Engineer: The target is a ribonuclease HI family protein from a Nitrososphaeria archaeon, possibly one domain of it. The site spans a strand edge and the neighbouring helix surface.

Target sequence: MQTNHGTQELSEVEIYVDGASRGNPGPAGIGVVLKFDSKTICFKKFIGNKTNNEAEYLALLEGLKLAIGINAKKVKVFSDSELIIKQLKGEFSVKETRLSKLYSKVKELERLLNIEYFYIPRESNKLADELANEAIDEGR

The starting design is a 65-residue minibinder: QDEIIVVDGNEDLIELLEIFQEYYAEQIRRRLLAGGDDDEDEEEVEEMKEAFKKNMKIFIKLWNQ

Here is the predicted structure of the unmutated complex.
Amino acid sequence: MQTNHGTQELSEVEIYVDGASRGNPGPAGIGVVLKFDSKTICFKKFIGNKTNNEAEYLALLEGLKLAIGINAKKVKVFSDSELIIKQLKGEFSVKETRLSKLYSKVKELERLLNIEYFYIPRESNKLADELANEAIDEGR
Amino acid sequence: QDEIIVVDGNEDLIELLEIFQEYYAEQIRRRLLAGGDDDEDEEEVEEMKEAFKKNMKIFIKLWNQ
């Protein structure tokens, strides 16, 4: 029943998130692209040694923190990680202990925000991927 | 005219706070220009200010984690 409104006038924001790791685990970075009004914040952060899935969750966590910072009410989250999207939608369980902690932190932030999760192909997430890799390159 | 700002999450807390505060001020300014001077408009602006203040405290707390 949800209609797709590309330009809603309510305080709705879009965030594109990506985590990258040079090894599993290895030096890792995250990228977040936050789009609101006529502005775009490109956020990058070196996060030390992490697995790829840890980086994906951390990218989401940082994106949601930014959404709180701009007083967003509704957030559309875009990720190229099918695993975390299905876990967050309740379609897959989270059995790994390290991921369960991060999942719980995301669920805590969901109480402050109205979040919709979308899986997108990697080709549609290039800027977030570039930011994550820049963070690794600059953080090392 | 899209505005693009690049931020390093390990170094740029102050820059992020300045971005958020400028955005909050712009939202308040837009509301005042669109509405008027009546009591309902002033109350709504005060509610916006309180929400922005609350969210900023939450953001700073999360940043330190």

How do they meet?

Analyst: Every structure and binding effect we discuss is computed, not measured. Binder E3, I5, V7 and G9 form backbone hydrogen bonds along target S38 to K44. On the binder's first helix, L16, F20 and Y23 cover a largely hydrophobic patch including target F36, L66 and I70. Its second helix lies against target K65 to N71. Each mutant is compared with the baseline, the best design so far.

Engineer: What happens with F20L/F52L, one replacement in each helix?

Analyst: It is a large predicted loss. Binder F20 rests on target L66, G69 and I70, and binder F52 on target N71, but the mutant cannot be placed reliably. Leucine may be too small to stand in for these rings, though the two effects cannot be separated.

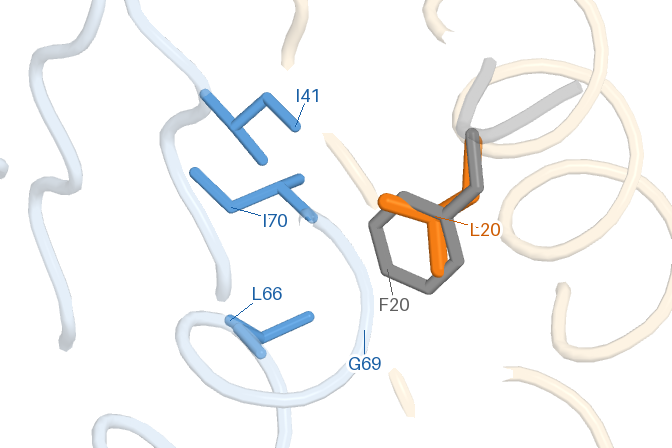
Binder F20L beside target I41, L66, G69 and I70, with the old side chain gray, the new one orange and target residues blue. These views use one predicted model apiece and draw its polar contacts as dashes; the discussion ignores those that don't recur across predictions.

Engineer: And larger rings in the first helix, F20W/Y23W?

Analyst: That mutant is a poorer predicted binder. Both tryptophans keep the old partners, with W20 adding target I41 and W23 adding target L10 and K39. However, binder L16, E26 and Q27 lose their contacts with target F43, K39 and D37, respectively. The extra bulk may unsettle its neighbours.

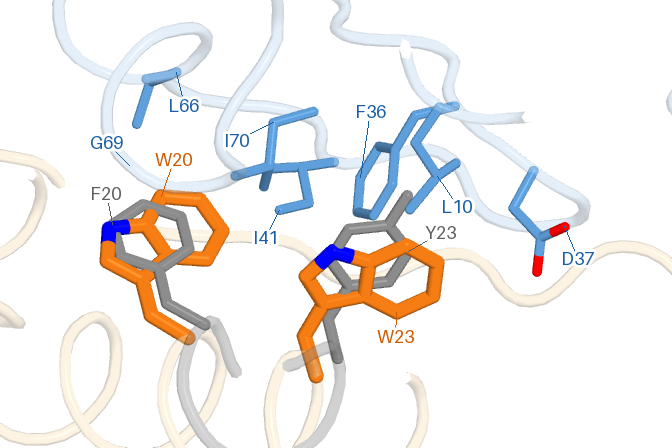
Binder F20W/Y23W with target L10, F36, D37, I41, L66, G69 and I70.

Engineer: What about G9S/N10E, where the loop enters the first helix?

Analyst: The modelled interface deteriorates sharply. In the baseline, G9 bonds to the backbone of target K44, while N10 lies against target K45 and bonds to the F46 backbone. The mutant has no dependable docking arrangement. Losing glycine's flexibility or asparagine's hydrogen-bond donor could be responsible.

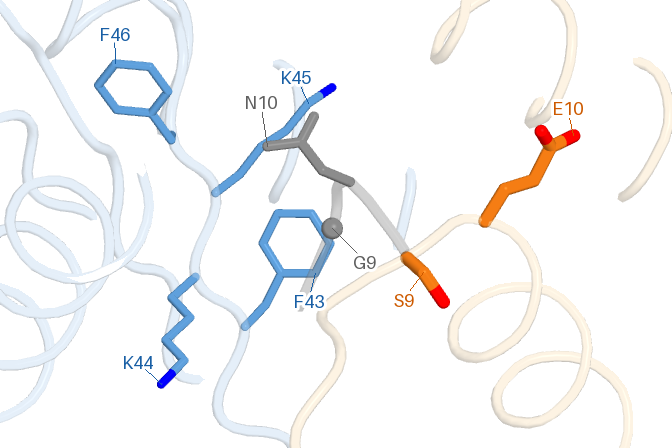
Binder G9S/N10E, laid onto the earlier pose, near target F43, K44, K45 and F46.

Engineer: How does E26V, in the first helix, fare?

Analyst: It comes out about level in the prediction. Binder E26 forms a salt bridge with target K39, whereas valine makes no lasting contact. That bridge apparently contributes little overall, and the baseline stays.

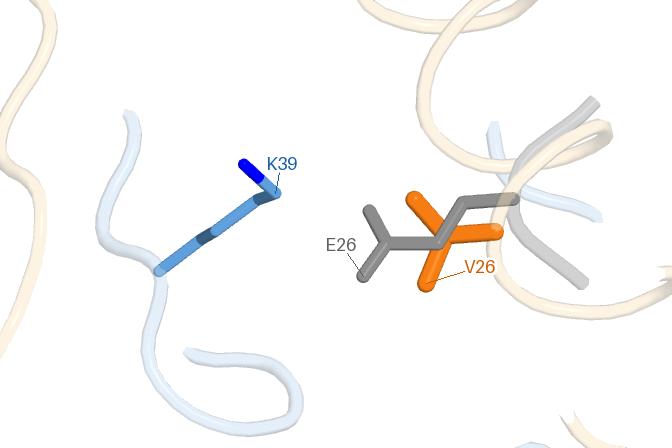
Binder E26V beside target K39.

Engineer: And Q1D/Y24F, at the N-terminus and in the first helix?

Analyst: Predicted binding is essentially unchanged, so neither is kept. Binder position 1 only grazes target S38 either way. Without its hydroxyl, binder position 24 loses a hydrogen bond to the target G69 backbone, along with its packing against I70. Those contacts seem dispensable.

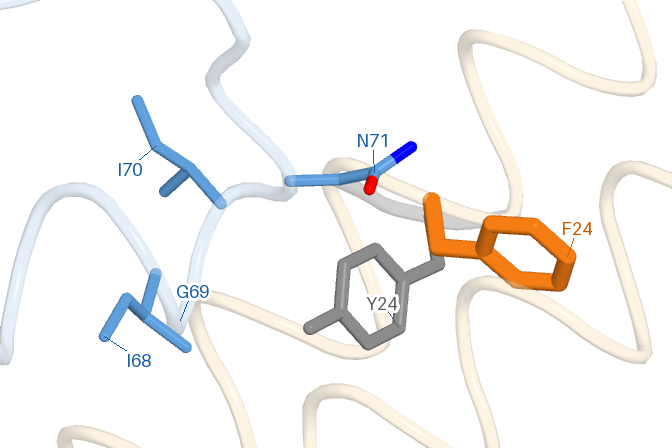
Binder Y24F with target I68, G69, I70 and N71.

Engineer: What does the charge reversal E26K do?

Analyst: It brings a predicted gain and becomes the baseline. Binder position 26 trades its salt bridge with target K39 for one with target D37. Meanwhile, binder F20 leaves target L66, and binder Q27 loses its hydrogen bond to D37. Since valine makes no difference, the new charge pair may be what helps in this setting, more than removal of the acid.

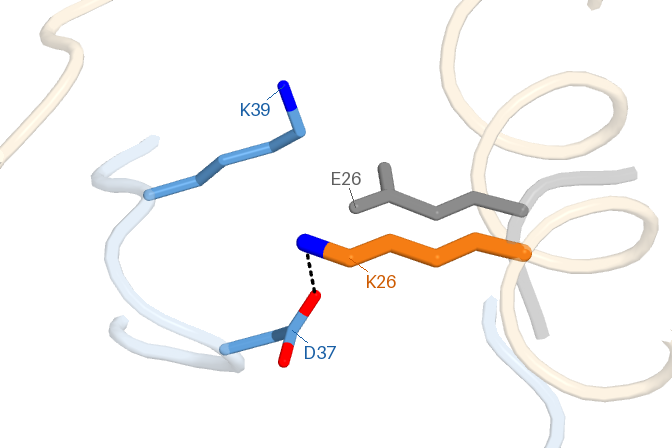
Binder E26K with target D37 and K39.

Engineer: What about Q27S/R30N, further along that helix?

Analyst: This mutant underperforms in silico. Binder Q27 touches target L10, and binder R30 forms a salt bridge with target D37; neither shorter side chain holds a contact. Binder I19 also leaves target I41, although F20 regains target L66. Lost reach or lost charge could explain it.

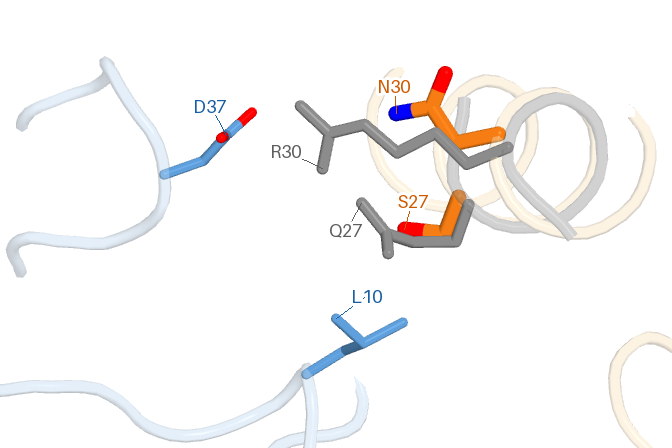
Binder Q27S/R30N with target L10 and D37.

Engineer: And E3Q/N55Y, in the strand and second helix?

Analyst: It comes out behind in the prediction. Binder Q3 keeps the backbone bond to target T40 but loses the one to S38 and the salt bridge with K39. Binder Y55 still touches target N71, without asparagine's hydrogen bond to it or contact with target I68. Either set of losses could matter.

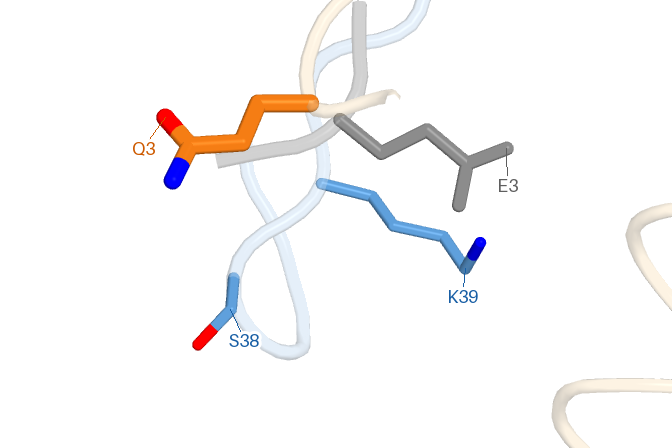
Binder E3Q beside target S38 and K39.

Engineer: How about V7S/Y24N, just past the strand and in the first helix?

Analyst: The modelled interface improves, and both replacements join K26 in the baseline. Binder V7 pairs with the backbone of target C42 and K44, whereas S7 hydrogen-bonds only to the K44 backbone. Binder position 24 exchanges target G69 and I70 for a hydrogen bond to N71.

The pose also shifts, with the strand pairing moving by one residue: binder D2, I4 and V6 now supply the backbone bonds. This register may fit better, but neither replacement can be credited alone.

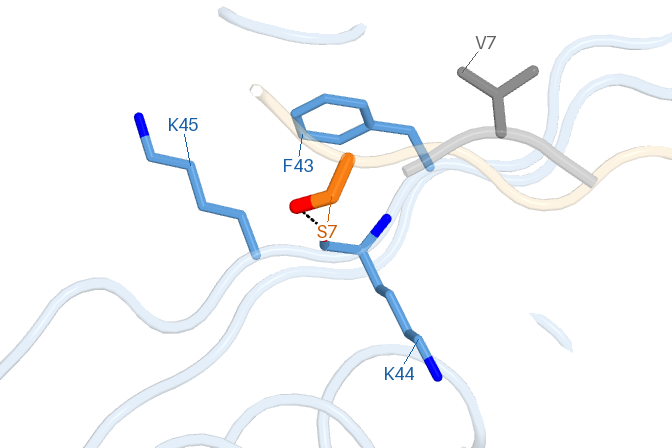
Binder V7S with target F43, K44 and K45, the old binder laid onto the new pose.

Engineer: What does D2I do at the start of the strand?

Analyst: There is no clear predicted gain or loss. Binder D2 touches target K39 and pairs with the T40 backbone, while isoleucine lies against target T40 and C42. Binder Q1 and E3 take over backbone bonding to T40 from D2 and I4, which may compensate. The baseline keeps D2.

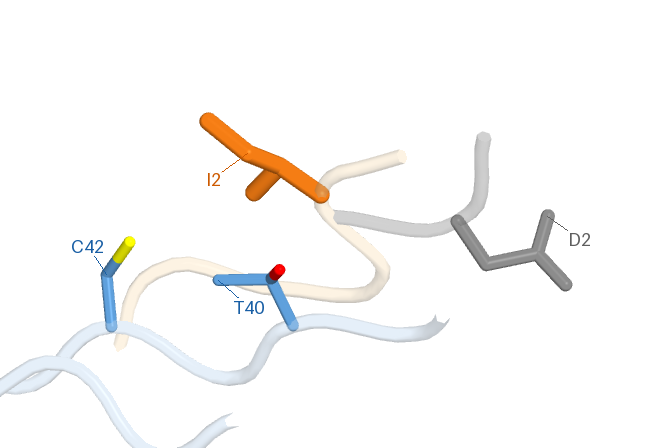
Binder D2I with target T40 and C42, the old binder laid onto the new pose.

Engineer: And a polar residue within the strand, I5N?

Analyst: It roughly ties in silico and is not kept. Binder I5 leans on target K44, while asparagine merely brushes target C42. That side-chain packing appears to matter little.

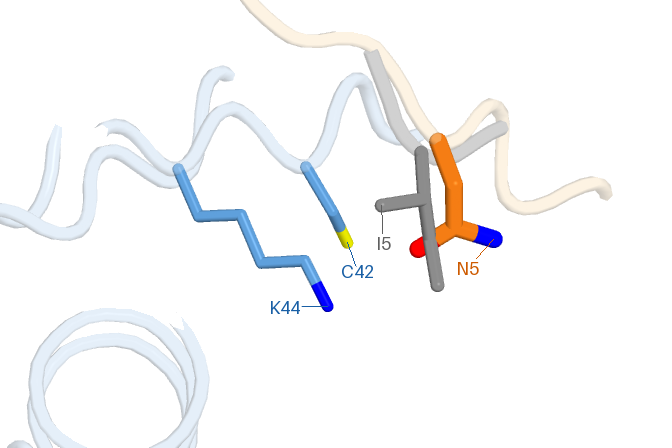
Binder I5N beside target C42 and K44.

Engineer: What if K26Q removes the charge?

Analyst: The modelled interface holds about steady. The salt bridge with target D37 gives way to glancing contact with D37 and K39. Whatever lysine offers in the earlier pose, its bridge seems unnecessary now, perhaps because binder R30 also pairs with D37. K26 stays.

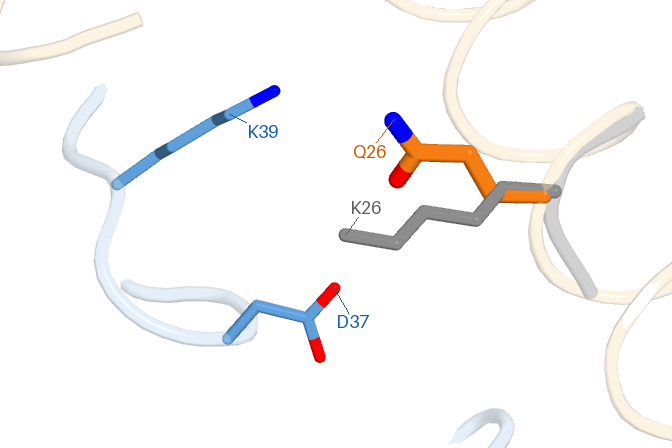
Binder K26Q with target D37 and K39.

Engineer: How does I5L/R30W compare?

Analyst: It is a much poorer predicted binder. Binder L5 keeps target K44 and adds C42, but W30 gives up the bridge to target D37 and finds no steady partner. Binder I4, F20 and L62 also lose packing against target I41, L66 and L109, respectively. Position 5's tolerance of asparagine casts suspicion on R30W, without isolating it.

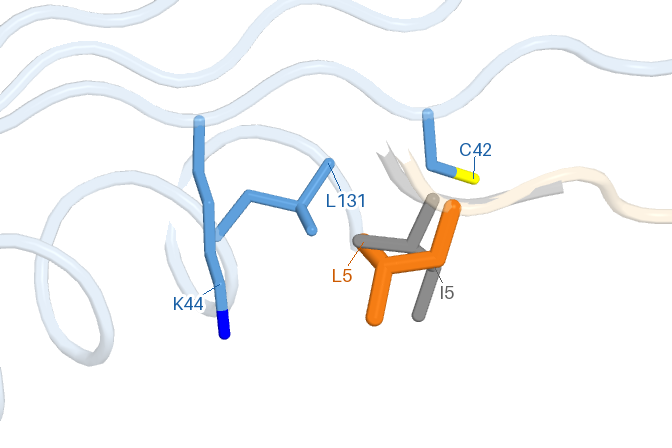
Binder I5L with target C42, K44 and L131.

Engineer: And V6G/F52M, in the strand and second helix?

Analyst: That pair falls far behind in the prediction. Binder V6 pairs with the backbone of target C42 and K44 and rests on F43; glycine only skims F43 and K44, and the strand's other bonds rearrange. Binder M52 still meets target N71. Glycine probably supports the strand less well than branched valine, though losing the ring may also cost something.

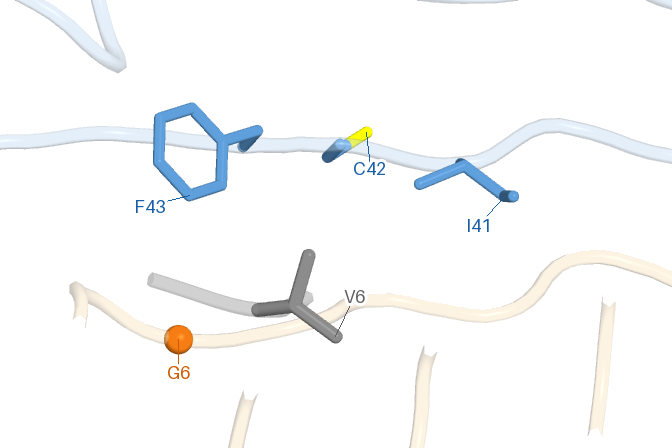
Binder V6G beside target I41, C42 and F43.

Engineer: What about L62W, near the C-terminus?

Analyst: Predicted binding stays much the same, and L62 remains. Tryptophan keeps leucine's contacts with target K65 and L109 and adds I68. But binder I58 loses that same I68, F20 leaves target L66, and D8 loses its salt bridge with target K45. The changes may cancel out.

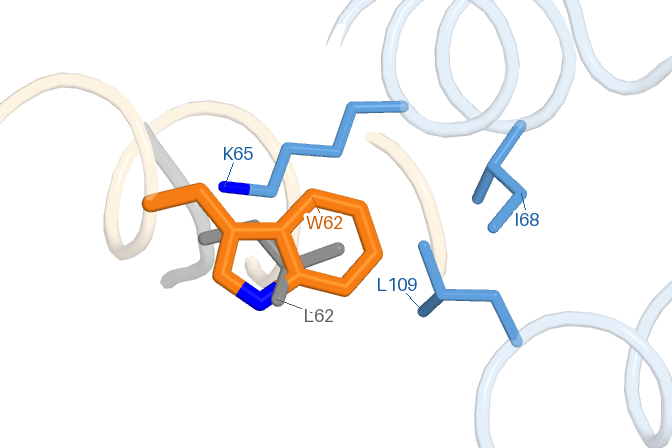
Binder L62W with target K65, I68 and L109.

Engineer: What does F52D do on its own?

Analyst: It underperforms badly in silico. The ring's packing against target N71 becomes a hydrogen bond, while binder D2, D8 and I19 lose interactions with target K39, K45 and F36, respectively. Such scattered losses suggest that F52 helps hold the binder in shape, a job ill suited to a small charged residue.

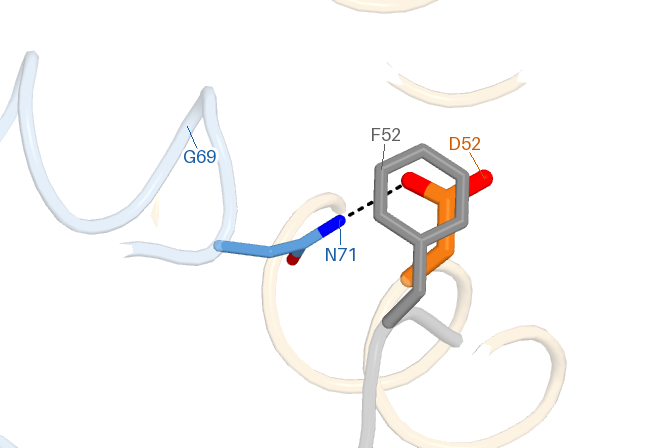
Binder F52D beside target G69 and N71.

Engineer: And E3Q/L16S, in the strand and first helix?

Analyst: The predicted loss is large. In the baseline, E3 lies against target T40 and C42, and L16 against target I41 and L66. No trustworthy placement emerges for the mutant. Small, polar serine would plausibly cover that hydrophobic patch poorly, but E3Q also appears in an earlier losing pair and may contribute.

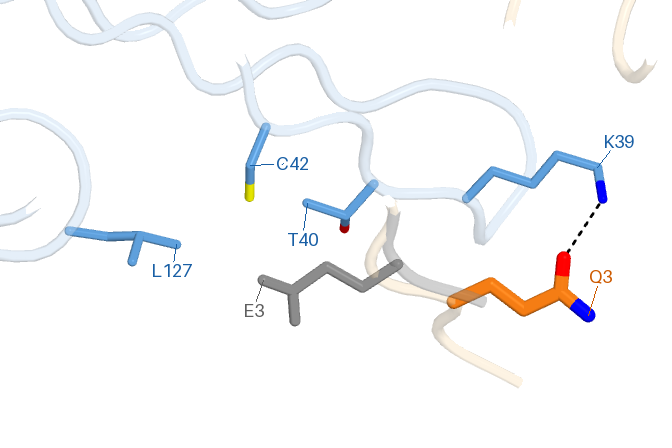
Binder E3Q with target K39, T40, C42 and L127.

Engineer: How does S7D fare in the loop?

Analyst: The modelled interface deteriorates severely. Binder S7 hydrogen-bonds to the target K44 backbone, whereas aspartate hardly reaches target F43 and K44. Serine's hydroxyl can donate a hydrogen bond and a carboxylate cannot, which may explain why nearby target lysines do not rescue it.

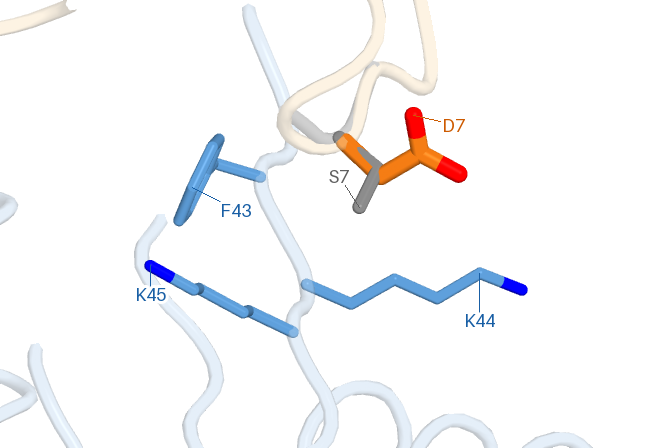
Binder S7D with target F43, K44 and K45.

Engineer: And E3Y/V6G, both in the strand?

Analyst: This is a poorer predicted binder. Binder position 3 goes from packing against target T40 and C42 to pairing with their backbone and touching I41. Binder G6 loses valine's backbone bonds and its contact with target F43. Binder I5 gains backbone bonds as I4 loses them, so the strand seems to slip register, again in a mutant lacking V6.

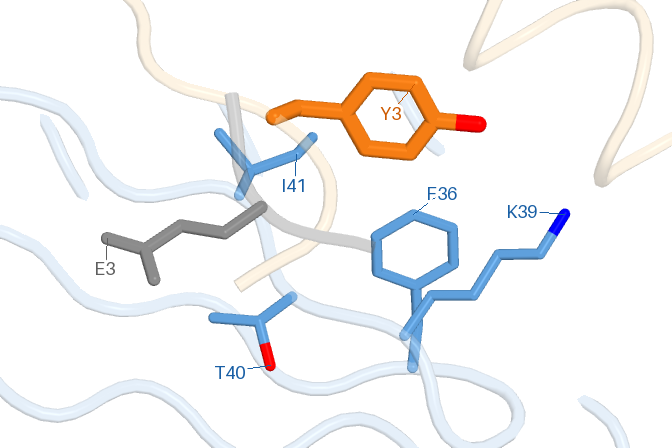
Binder E3Y with target F36, K39, T40 and I41, the old binder laid onto the new pose.

Engineer: Which design is best overall?

Analyst: The one carrying V7S/Y24N/E26K, which far outperforms the start in silico and has a confidently modelled interface.

Its sequence is: QDEIIVSDGNEDLIELLEIFQEYNAKQIRRRLLAGGDDDEDEEEVEEMKEAFKKNMKIFIKLWNQ

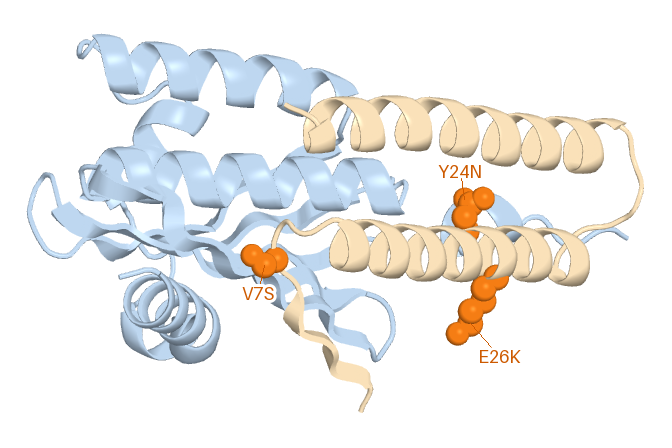
The whole final complex, with the target pale blue, the binder pale orange and the side chains changed by V7S/Y24N/E26K as orange spheres.

Engineer: So what does this target want from a binder?

Analyst: The predictions favor a strand paired along target T40 to K44, with branched hydrophobic residues at binder positions 4 and 6, followed by a small hydrogen-bond donor at 7. Binder L16, I19, F20 and Y23 provide hydrophobic cover for target F36, I41, L66 and I70, while binder I58, F59 and L62 cover the area around target K65 and I68.

Near target N71, the favored design has asparagines at binder 24 and 55 and phenylalanine at 52. It meets target D37 with positive charge from binder R30 and K26, though the lysine is replaceable. Binder positions 2, 5 and 62 also tolerate the single replacements tried.

The predictions argue most directly against aspartate at binder 7 or 52. On the less certain evidence of paired replacements, they also disfavor glycine at 6, smaller side chains at 16 or 20, tryptophans at 20 and 23, and changes to G9/N10, R30 or N55.